Mutating an antibody Fv against a minor tail protein

The target is a minor tail protein, possibly a single domain of it: MAVTAGIYPKMFESALLEEIKLDTDTVKVMLCTSASNAYSGRNTVKYKADVTNEVTGTGYTAGGVTLSGTRISSATGAVYTFDFSTDPVWTTSTITARYAVFYDDTPTNKPLLVWWDFGQDEISSSGNFTLTLSASGIFTLTAS

The starting Fv, numbered sequentially along each chain, is: VH: QVQLQESGPGLVKPSETLSLTCTVSGSFSNDYRWHWVRQPPGKGLEGLGVISYFGSAYYNSALMSRVTISKDNSKSQVSLKMSSLTAADTAVYYCARKRSGTGMDVWGQGTTVTVSS VL: DIQMTQSPSSLSASLGDRVTISCSASQGIDNYLNWYQQKPDGTVKLLIYYTSTLYSGVPSRFSGSGSGTDYTLTISSLQPEDIATYYCQQDYNFLATFGGGTKLEIK

Backbone model:
């Protein structure tokens, strides 16, 4: 699948105003249908509750899945990397999704982090729906 | 068509530092992580460490005081340095590519390192 | 580091036999478990990733299963080319750790 991705601009407000702690907070990813504002509202949405049309279907629980394994939340040279060693998976699922939305689950308001647009509907039928994280992580910030 | 080639000395002396290089022909991008794995004679595979495209590295806890993994993106190279060698470090040393979403799907042929006086 | 324990350490079986190799992790690894085949010449190949997904080009006689800490590789009908040593490896952390290996021989 061809994936485009971006940081929600309001994430910088959440980060710089001390709402999120990406070294320790629980991070989740949810899936959204093509009707969602996950991308179209990307410049205005701030919190999980602002995003519409989360996926439903067999093997999918509202809120999505928790990222797990080893985390990177640090800078090496000029590049800060945020990453997890595991790929999120919905096993034995029958779902259709267009977007993935990563968010911080620890703060009460659940600030948004990153959106993914798959470029088309992606479908599982009694099988695994897997989000393959880039080896460069969920996002990077380059100081220049 | 990715190929990995390990290179370095075959014989080194105790207390010295081992330096190995893995040269990658083909894709050397941010889709991959690079592992070093060794196998002592008659024994199993032992992961030494991994490095990401941006240079974050994680090491086997038993060896981390002696092992450094680095990369040179411009040369498509990943390097291993291991200090304070002993005979127990005699092994075949492999580099391996892990593609996002799969396991280590490309391995080098391995290079034999013997640590002897 | 997550420790991986593999059993048996060696195994002899006849052609056509069903072969099962076990792997356990020192903590839950949420199905992030891979299997590798090492041929006698030292060549290492990925067989299975994420517990049960066959890597491209791997014969369908290979299968994997498990959850939590306990995982299994199965060869449904042993073939001559399956003479090898098999390793499990956890993919839960960035640092890879391997089981001790299972050397498979044909009677």
């Amino acid at each position: 699948m061809a994936v485009t991705a971006g940081i929600y601009p309001k994430m910088f407000e959440s980060a710089l105003l001390e709402e999120i702690k990406l070294d320790t907070d629980t991070v989740k990813v949810m899936l959204c249908t093509s009707a969602s504002n996950a991308y179209s509202g990307r410049n205005t949405v701030k919190y999980k509750a602002d995003v519409t049309n989360e996926v439903t279907g067999t093997g999918y629980t509202a809120g999505g899945v928790t990222l797990s394994g080893t985390r990177i939340s640090s800078a090496t040279g000029a590049v800060y990397t945020f990453d997890f060693s595991t790929d999120p998976v919905w096993t034995t699922s029958t779902i259709t999704a267009r977007y993935a939305v990563f968010y911080d689950d620890t703060p009460t308001n659940k600030p948004l982090l990153v959106w993914w647009d798959f470029g088309q509907d992606e479908i599982s039928s009694s099988g695994n729906f897997t989000l393959t994280l880039s080896a460069s992580g969920i996002f990077t910030l380059t100081a220049s | 068509q990715v190929q990995l080639q390990e290179s370095g000395p075959g014989l080194v002396k105790p207390s010295e530092t081992l330096s190995l290089t893995c040269t990658v022909s083909g894709s050397f991008s941010n889709d991959y992580r690079w592992h070093w794995v060794r196998q002592p004679p008659g024994k199993g595979l032992e992961g030494l460490g991994v490095i990401s495209y941006f240079g974050s590295a994680y090491y086997n806890s038993a060896l981390m005081s002696r092992v450094t993994i680095s990369k040179d993106n411009s040369k498509s190279q990943v390097s291993l340095k291991m200090s304070s060698l002993t005979a127990a470090d005699t092994a075949v040393y492999y580099c391996a590519r892990k593609r996002s979403g799969t396991g280590m799907d490309v391995w080098g042929q391995g290079t034999t390192v013997t640590v002897s006086s | 580091d997550i420790q991986m324990t593999q059993s048996p350490s060696s195994l002899s079986a006849s052609l056509g036999d069903r072969v099962t190799i076990s792997c356990s992790a020192s903590q839950g690894i949420d199905n992030y478990l891979n299997w590798y085949q090492q041929k006698p010449d030292g060549t290492v190949k990925l067989l299975i990733y994420y517990t049960s997904t066959l890597y491209s080009g791997v014969p369908s006689r290979f299968s994997g299963s498990g959850s939590g800490t306990d995982y299994t590789l199965t060869i449904s009908s042993l073939q001559p080319e399956d003479i090898a040593t098999y390793y499990c490896q956890q993919d839960y952390n960035f640092l890879a750790t391997f089981g001790g290996g299972t050397k498979l021989e044909i009677k």

All structures and binding effects here are computed predictions, not measurements.

1. Three VH mutations come together: D to N at position 31, Y to D at 58 and G to L at 101. Predicted affinity falls far below that of the starting design, the running best, and no reliable pose emerges. Y58 lay against target T70 and I72, G101's backbone hydrogen-bonded to target D87, and D31 only grazed the target. Lost aromatic packing or crowding at 101 could be responsible.

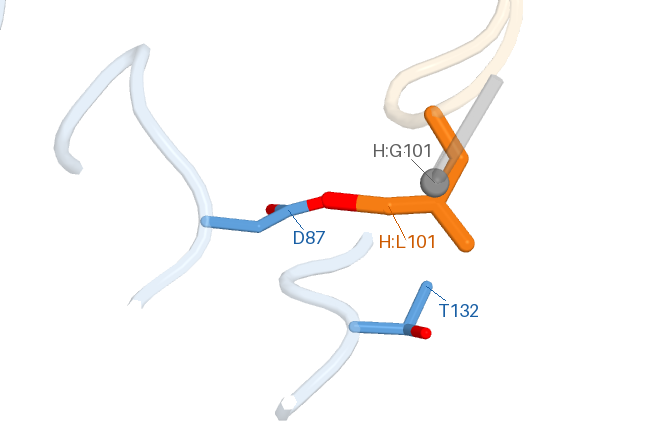
VH G to L at position 101 beside target D87 and T132, with the old side chain gray, the new orange and the target blue. Throughout, dashed lines are the polar contacts of just the one model drawn; only those that persist from model to model count as bonds in the text.

2. VL takes D to N at position 30 and Y to R at 92. The predicted effect on binding is strongly unfavorable, leaving the pose uncertain. D30 only brushed target S68, whereas Y92, in CDR-L3, covered target S68, G69 and T86. Flexible, charged arginine may replace that ring poorly, though neither mutation is isolated.

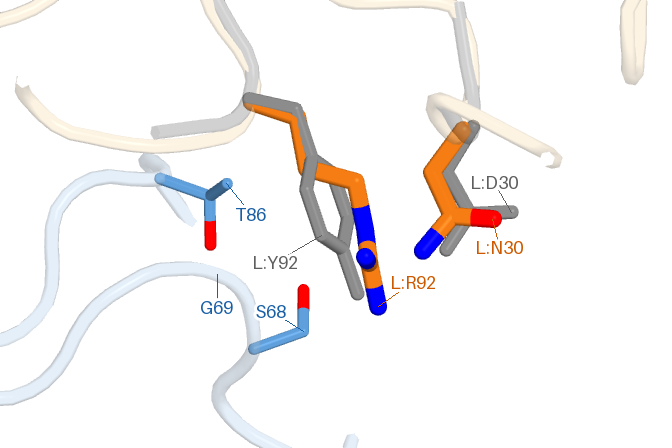
VL Y to R at position 92 and D to N at 30, overlaid on the earlier pose by target S68, G69 and T86.

3. The binder bearing VH S to A at position 52 and VL Y to L at both 50 and 92 is predicted to underperform the running best. VH 52 makes no lasting contact either way, and L50 still meets target V89. The smaller L92 loses target T86, while VH R33 gives up target D83 and A135 for S85. Losing the salt bridge to D83 may be costly.

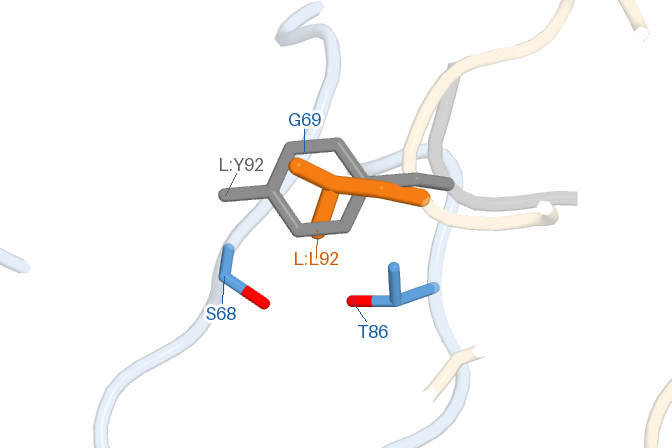
VL Y to L at position 92, with target S68, G69 and T86.

4. With VL Y to R at position 32, predicted affinity is about unchanged, and the running best stays. This CDR-L1 arginine no longer rests against target D87 but preserves tyrosine's packing on target T86 and hydrogen bond to the D87 backbone. A long hydrogen-bond donor seems sufficient here.

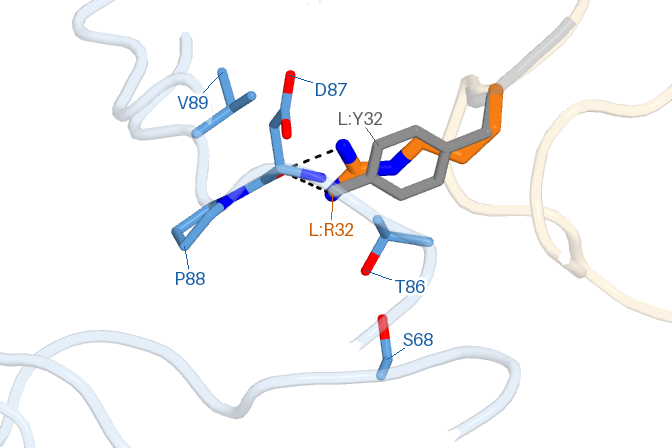
VL Y to R at position 32, with target T86, D87 and V89.

5. Pairing VH F to H at position 54 with VL Y to R at 32 is favorable for predicted binding, and both join the running best. In CDR-H2, histidine keeps phenylalanine's contacts with target V79 and S136, loses T140 and adds a hydrogen bond to S136. VH N30 also gains a bond to that serine. Since R32 alone was neutral, the gain probably comes from histidine, a ring that can both pack and hydrogen-bond.

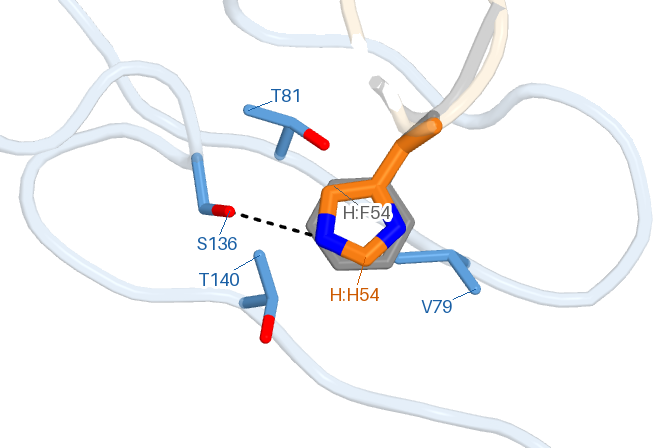
VH F to H at position 54, with target V79, S136 and T140.

6. The binder bearing VH R to P at position 33 and VL Y to S at 92 is predicted to fall far short of the running best, with no dependable placement. Proline cannot form R33's salt bridge to target D83, and serine is too small to cover Y92's patch. Either loss could suffice.

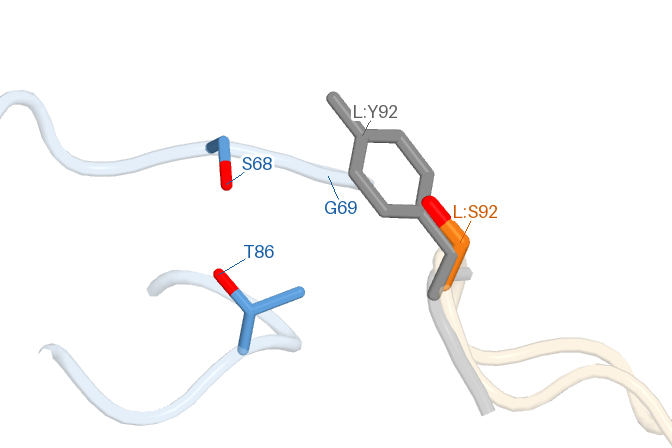
VL Y to S at position 92, overlaid on the earlier pose by target S68, G69 and T86.

7. With VH S to A at position 56, VL Y to R at 50 and VL Y to F at 92, predicted affinity drops sharply and the pose is unresolved. S56 had only glancing contacts, while Y50 leaned on target V89. A charge beside that valine, or losing Y92's hydroxyl, might be the cause.

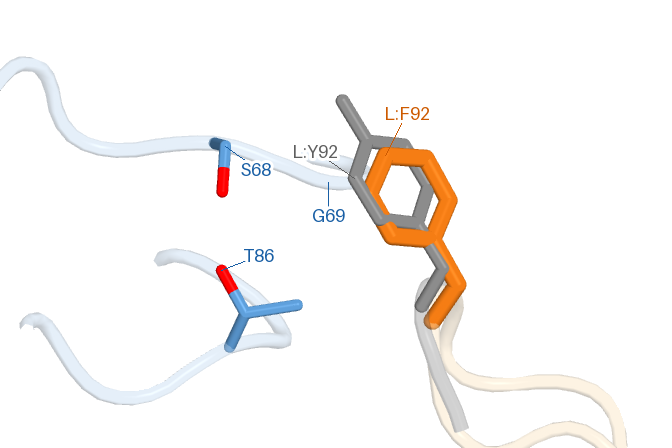
VL Y to F at position 92, with target S68, G69 and T86.

8. VH G to T at position 55 is roughly neutral for predicted binding and is not kept. Glycine only skimmed target T76. Threonine reaches target I72 and T81, and the VH S56 backbone gains a hydrogen bond to T76. The contacts do not explain why these additions bring no benefit.

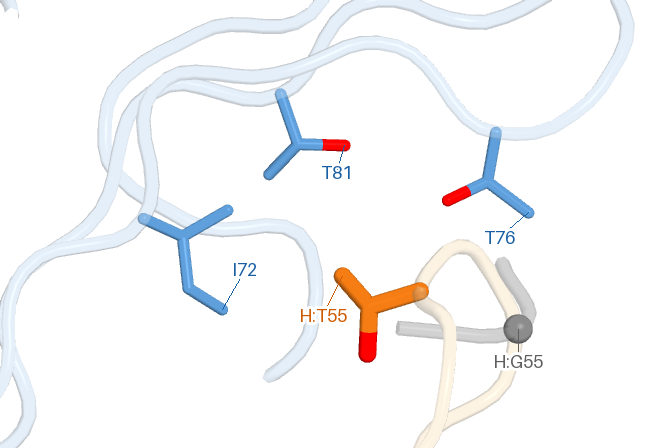
VH G to T at position 55, with target I72, T76 and T81.

9. The binder bearing VL F to R at position 94 is predicted to do far worse than the running best, and cannot be placed reliably. F94, in CDR-L3, nestled against target T70, I72, D83, F84 and S85, with its backbone hydrogen-bonded to T70. Despite the nearby aspartate, this site appears to prefer a hydrophobic ring to a positive charge.

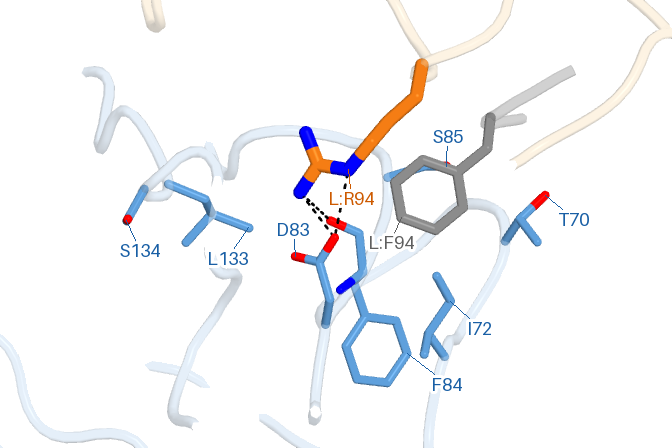
VL F to R at position 94, with target T70, I72, D83, F84 and S85.

10. With VL N to S at position 93, predicted affinity improves, giving a new running best. Asparagine hydrogen-bonded to target T70, whereas serine simply sits against it. Neighboring VL Y92 gains a hydrogen bond to the target G69 backbone, although VH N30 loses bonds to target S136. A smaller residue may let CDR-L3 settle better.

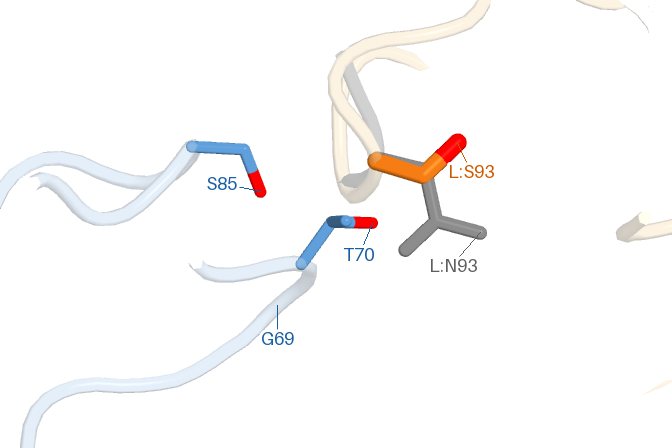
VL N to S at position 93, with target G69, T70 and S85.

11. VL F to Q at position 94 is highly unfavorable for predicted binding, and no trustworthy pose results. The phenylalanine it replaces had also come to touch target R71. Neutral glutamine fares as poorly as arginine, which suggests that losing the ring matters more than adding charge.

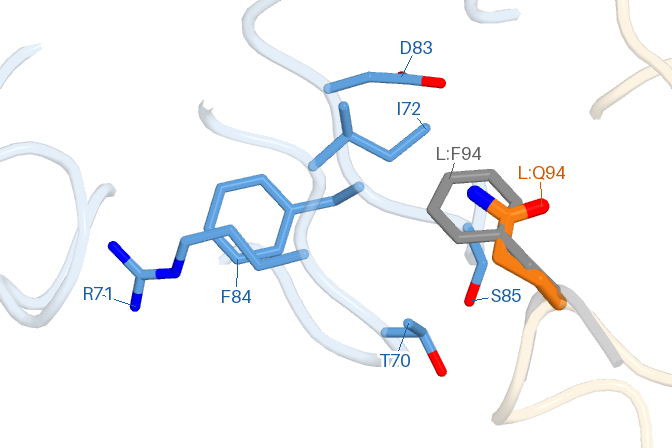
VL F to Q at position 94, with target T70, R71, I72, D83, F84 and S85.

12. The binder bearing VH N to Y at position 30 and VL S to A at 93 is predicted to trail the running best. Y30 bonds to target S136 through its backbone, where N30 had made only light contact, but VH S100 loses its hydrogen bond to the target A135 backbone. A93 eases away from target T70. The bulky tyrosine may disturb the fit along target loop 134–136.

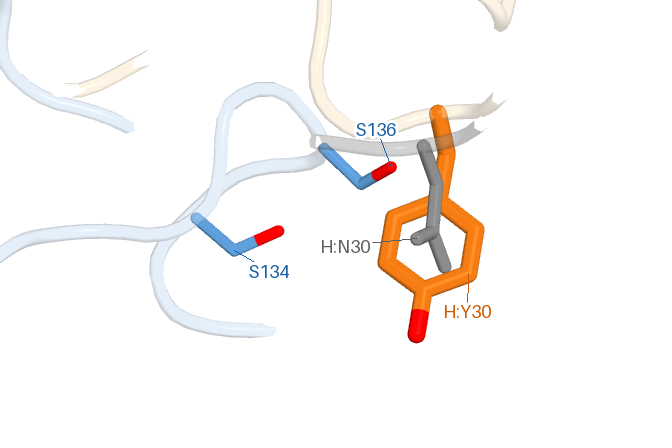
VH N to Y at position 30, with target S134 and S136.

13. With VH D to N at position 31, VH S to P at 56 and VL S to A at 93, predicted affinity rises, and all three enter the running best. N31 still only grazes target A135, P56 meets target I72 as serine did, and A93 lightly brushes target T70 and S85. The gains lie elsewhere: VH N30 hydrogen-bonds to target A135 and S136, and VH R33 to the target S134 backbone. Removing a charge or stiffening CDR-H2 may help, but no single mutation can be credited.

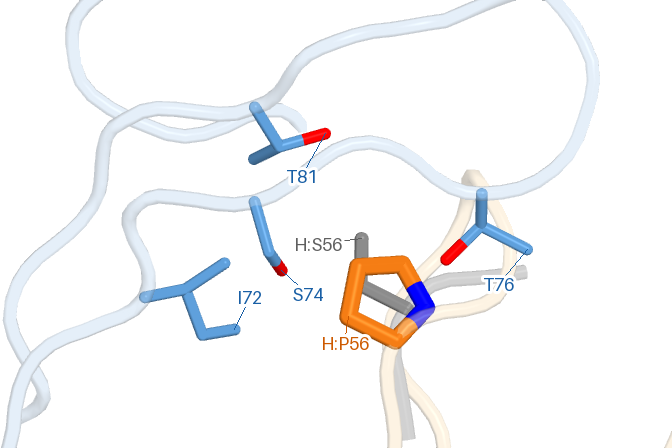
VH S to P at position 56, with target I72, S74, T76 and T81.

14. VL R to T at position 32 is strongly unfavorable for predicted binding and is not kept. Threonine still contacts target T86 but loses the hydrogen bond to the target D87 backbone, which both tyrosine and arginine made, probably because it is too short. VH R33 and Y53 also lose contacts with target S134 and A135, respectively, and gains at VH N30 and VL Y50 do not compensate.

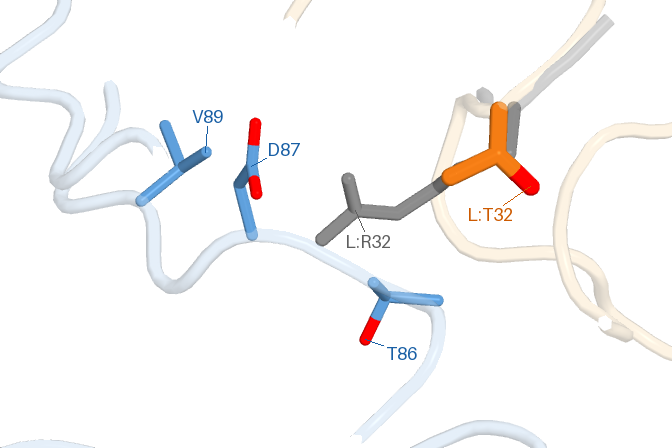
VL R to T at position 32, with target T86, D87 and V89.

The best design overall comes from step 13. It carries VH N31, H54 and P56 with VL R32 and A93, has a confidently modelled interface, and is predicted to bind far better than the start: VH: QVQLQESGPGLVKPSETLSLTCTVSGSFSNNYRWHWVRQPPGKGLEGLGVISYHGPAYYNSALMSRVTISKDNSKSQVSLKMSSLTAADTAVYYCARKRSGTGMDVWGQGTTVTVSS VL: DIQMTQSPSSLSASLGDRVTISCSASQGIDNRLNWYQQKPDGTVKLLIYYTSTLYSGVPSRFSGSGSGTDYTLTISSLQPEDIATYYCQQDYAFLATFGGGTKLEIK

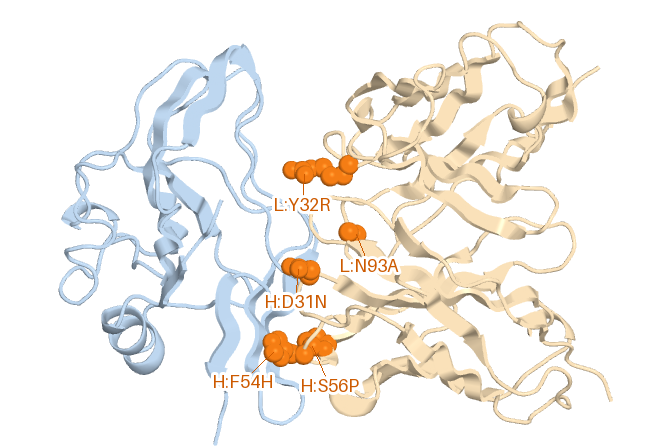
The final complex, target pale blue and binder pale orange, with side chains that differ from the start as orange spheres.

For this target, the predictions favor phenylalanine at VL 94 against target T70, I72 and 83–85, a long hydrogen-bond donor at VL 32 to reach the target D87 backbone, and a small residue at VL 93. At VH 54 they favor histidine, a polar ring beside target V79 and S136. VH N30 and S100 supply hydrogen bonds along target loop 133–136.

VH R33, paired with target D83, and the tyrosines at VL 92 and VH 58 also look worth keeping, although they were only ever changed alongside other positions. Avoid trading the VL 94 ring for a polar side chain or shortening VL 32, and do not assume that extra contacts, such as those at VH 55, will raise predicted affinity.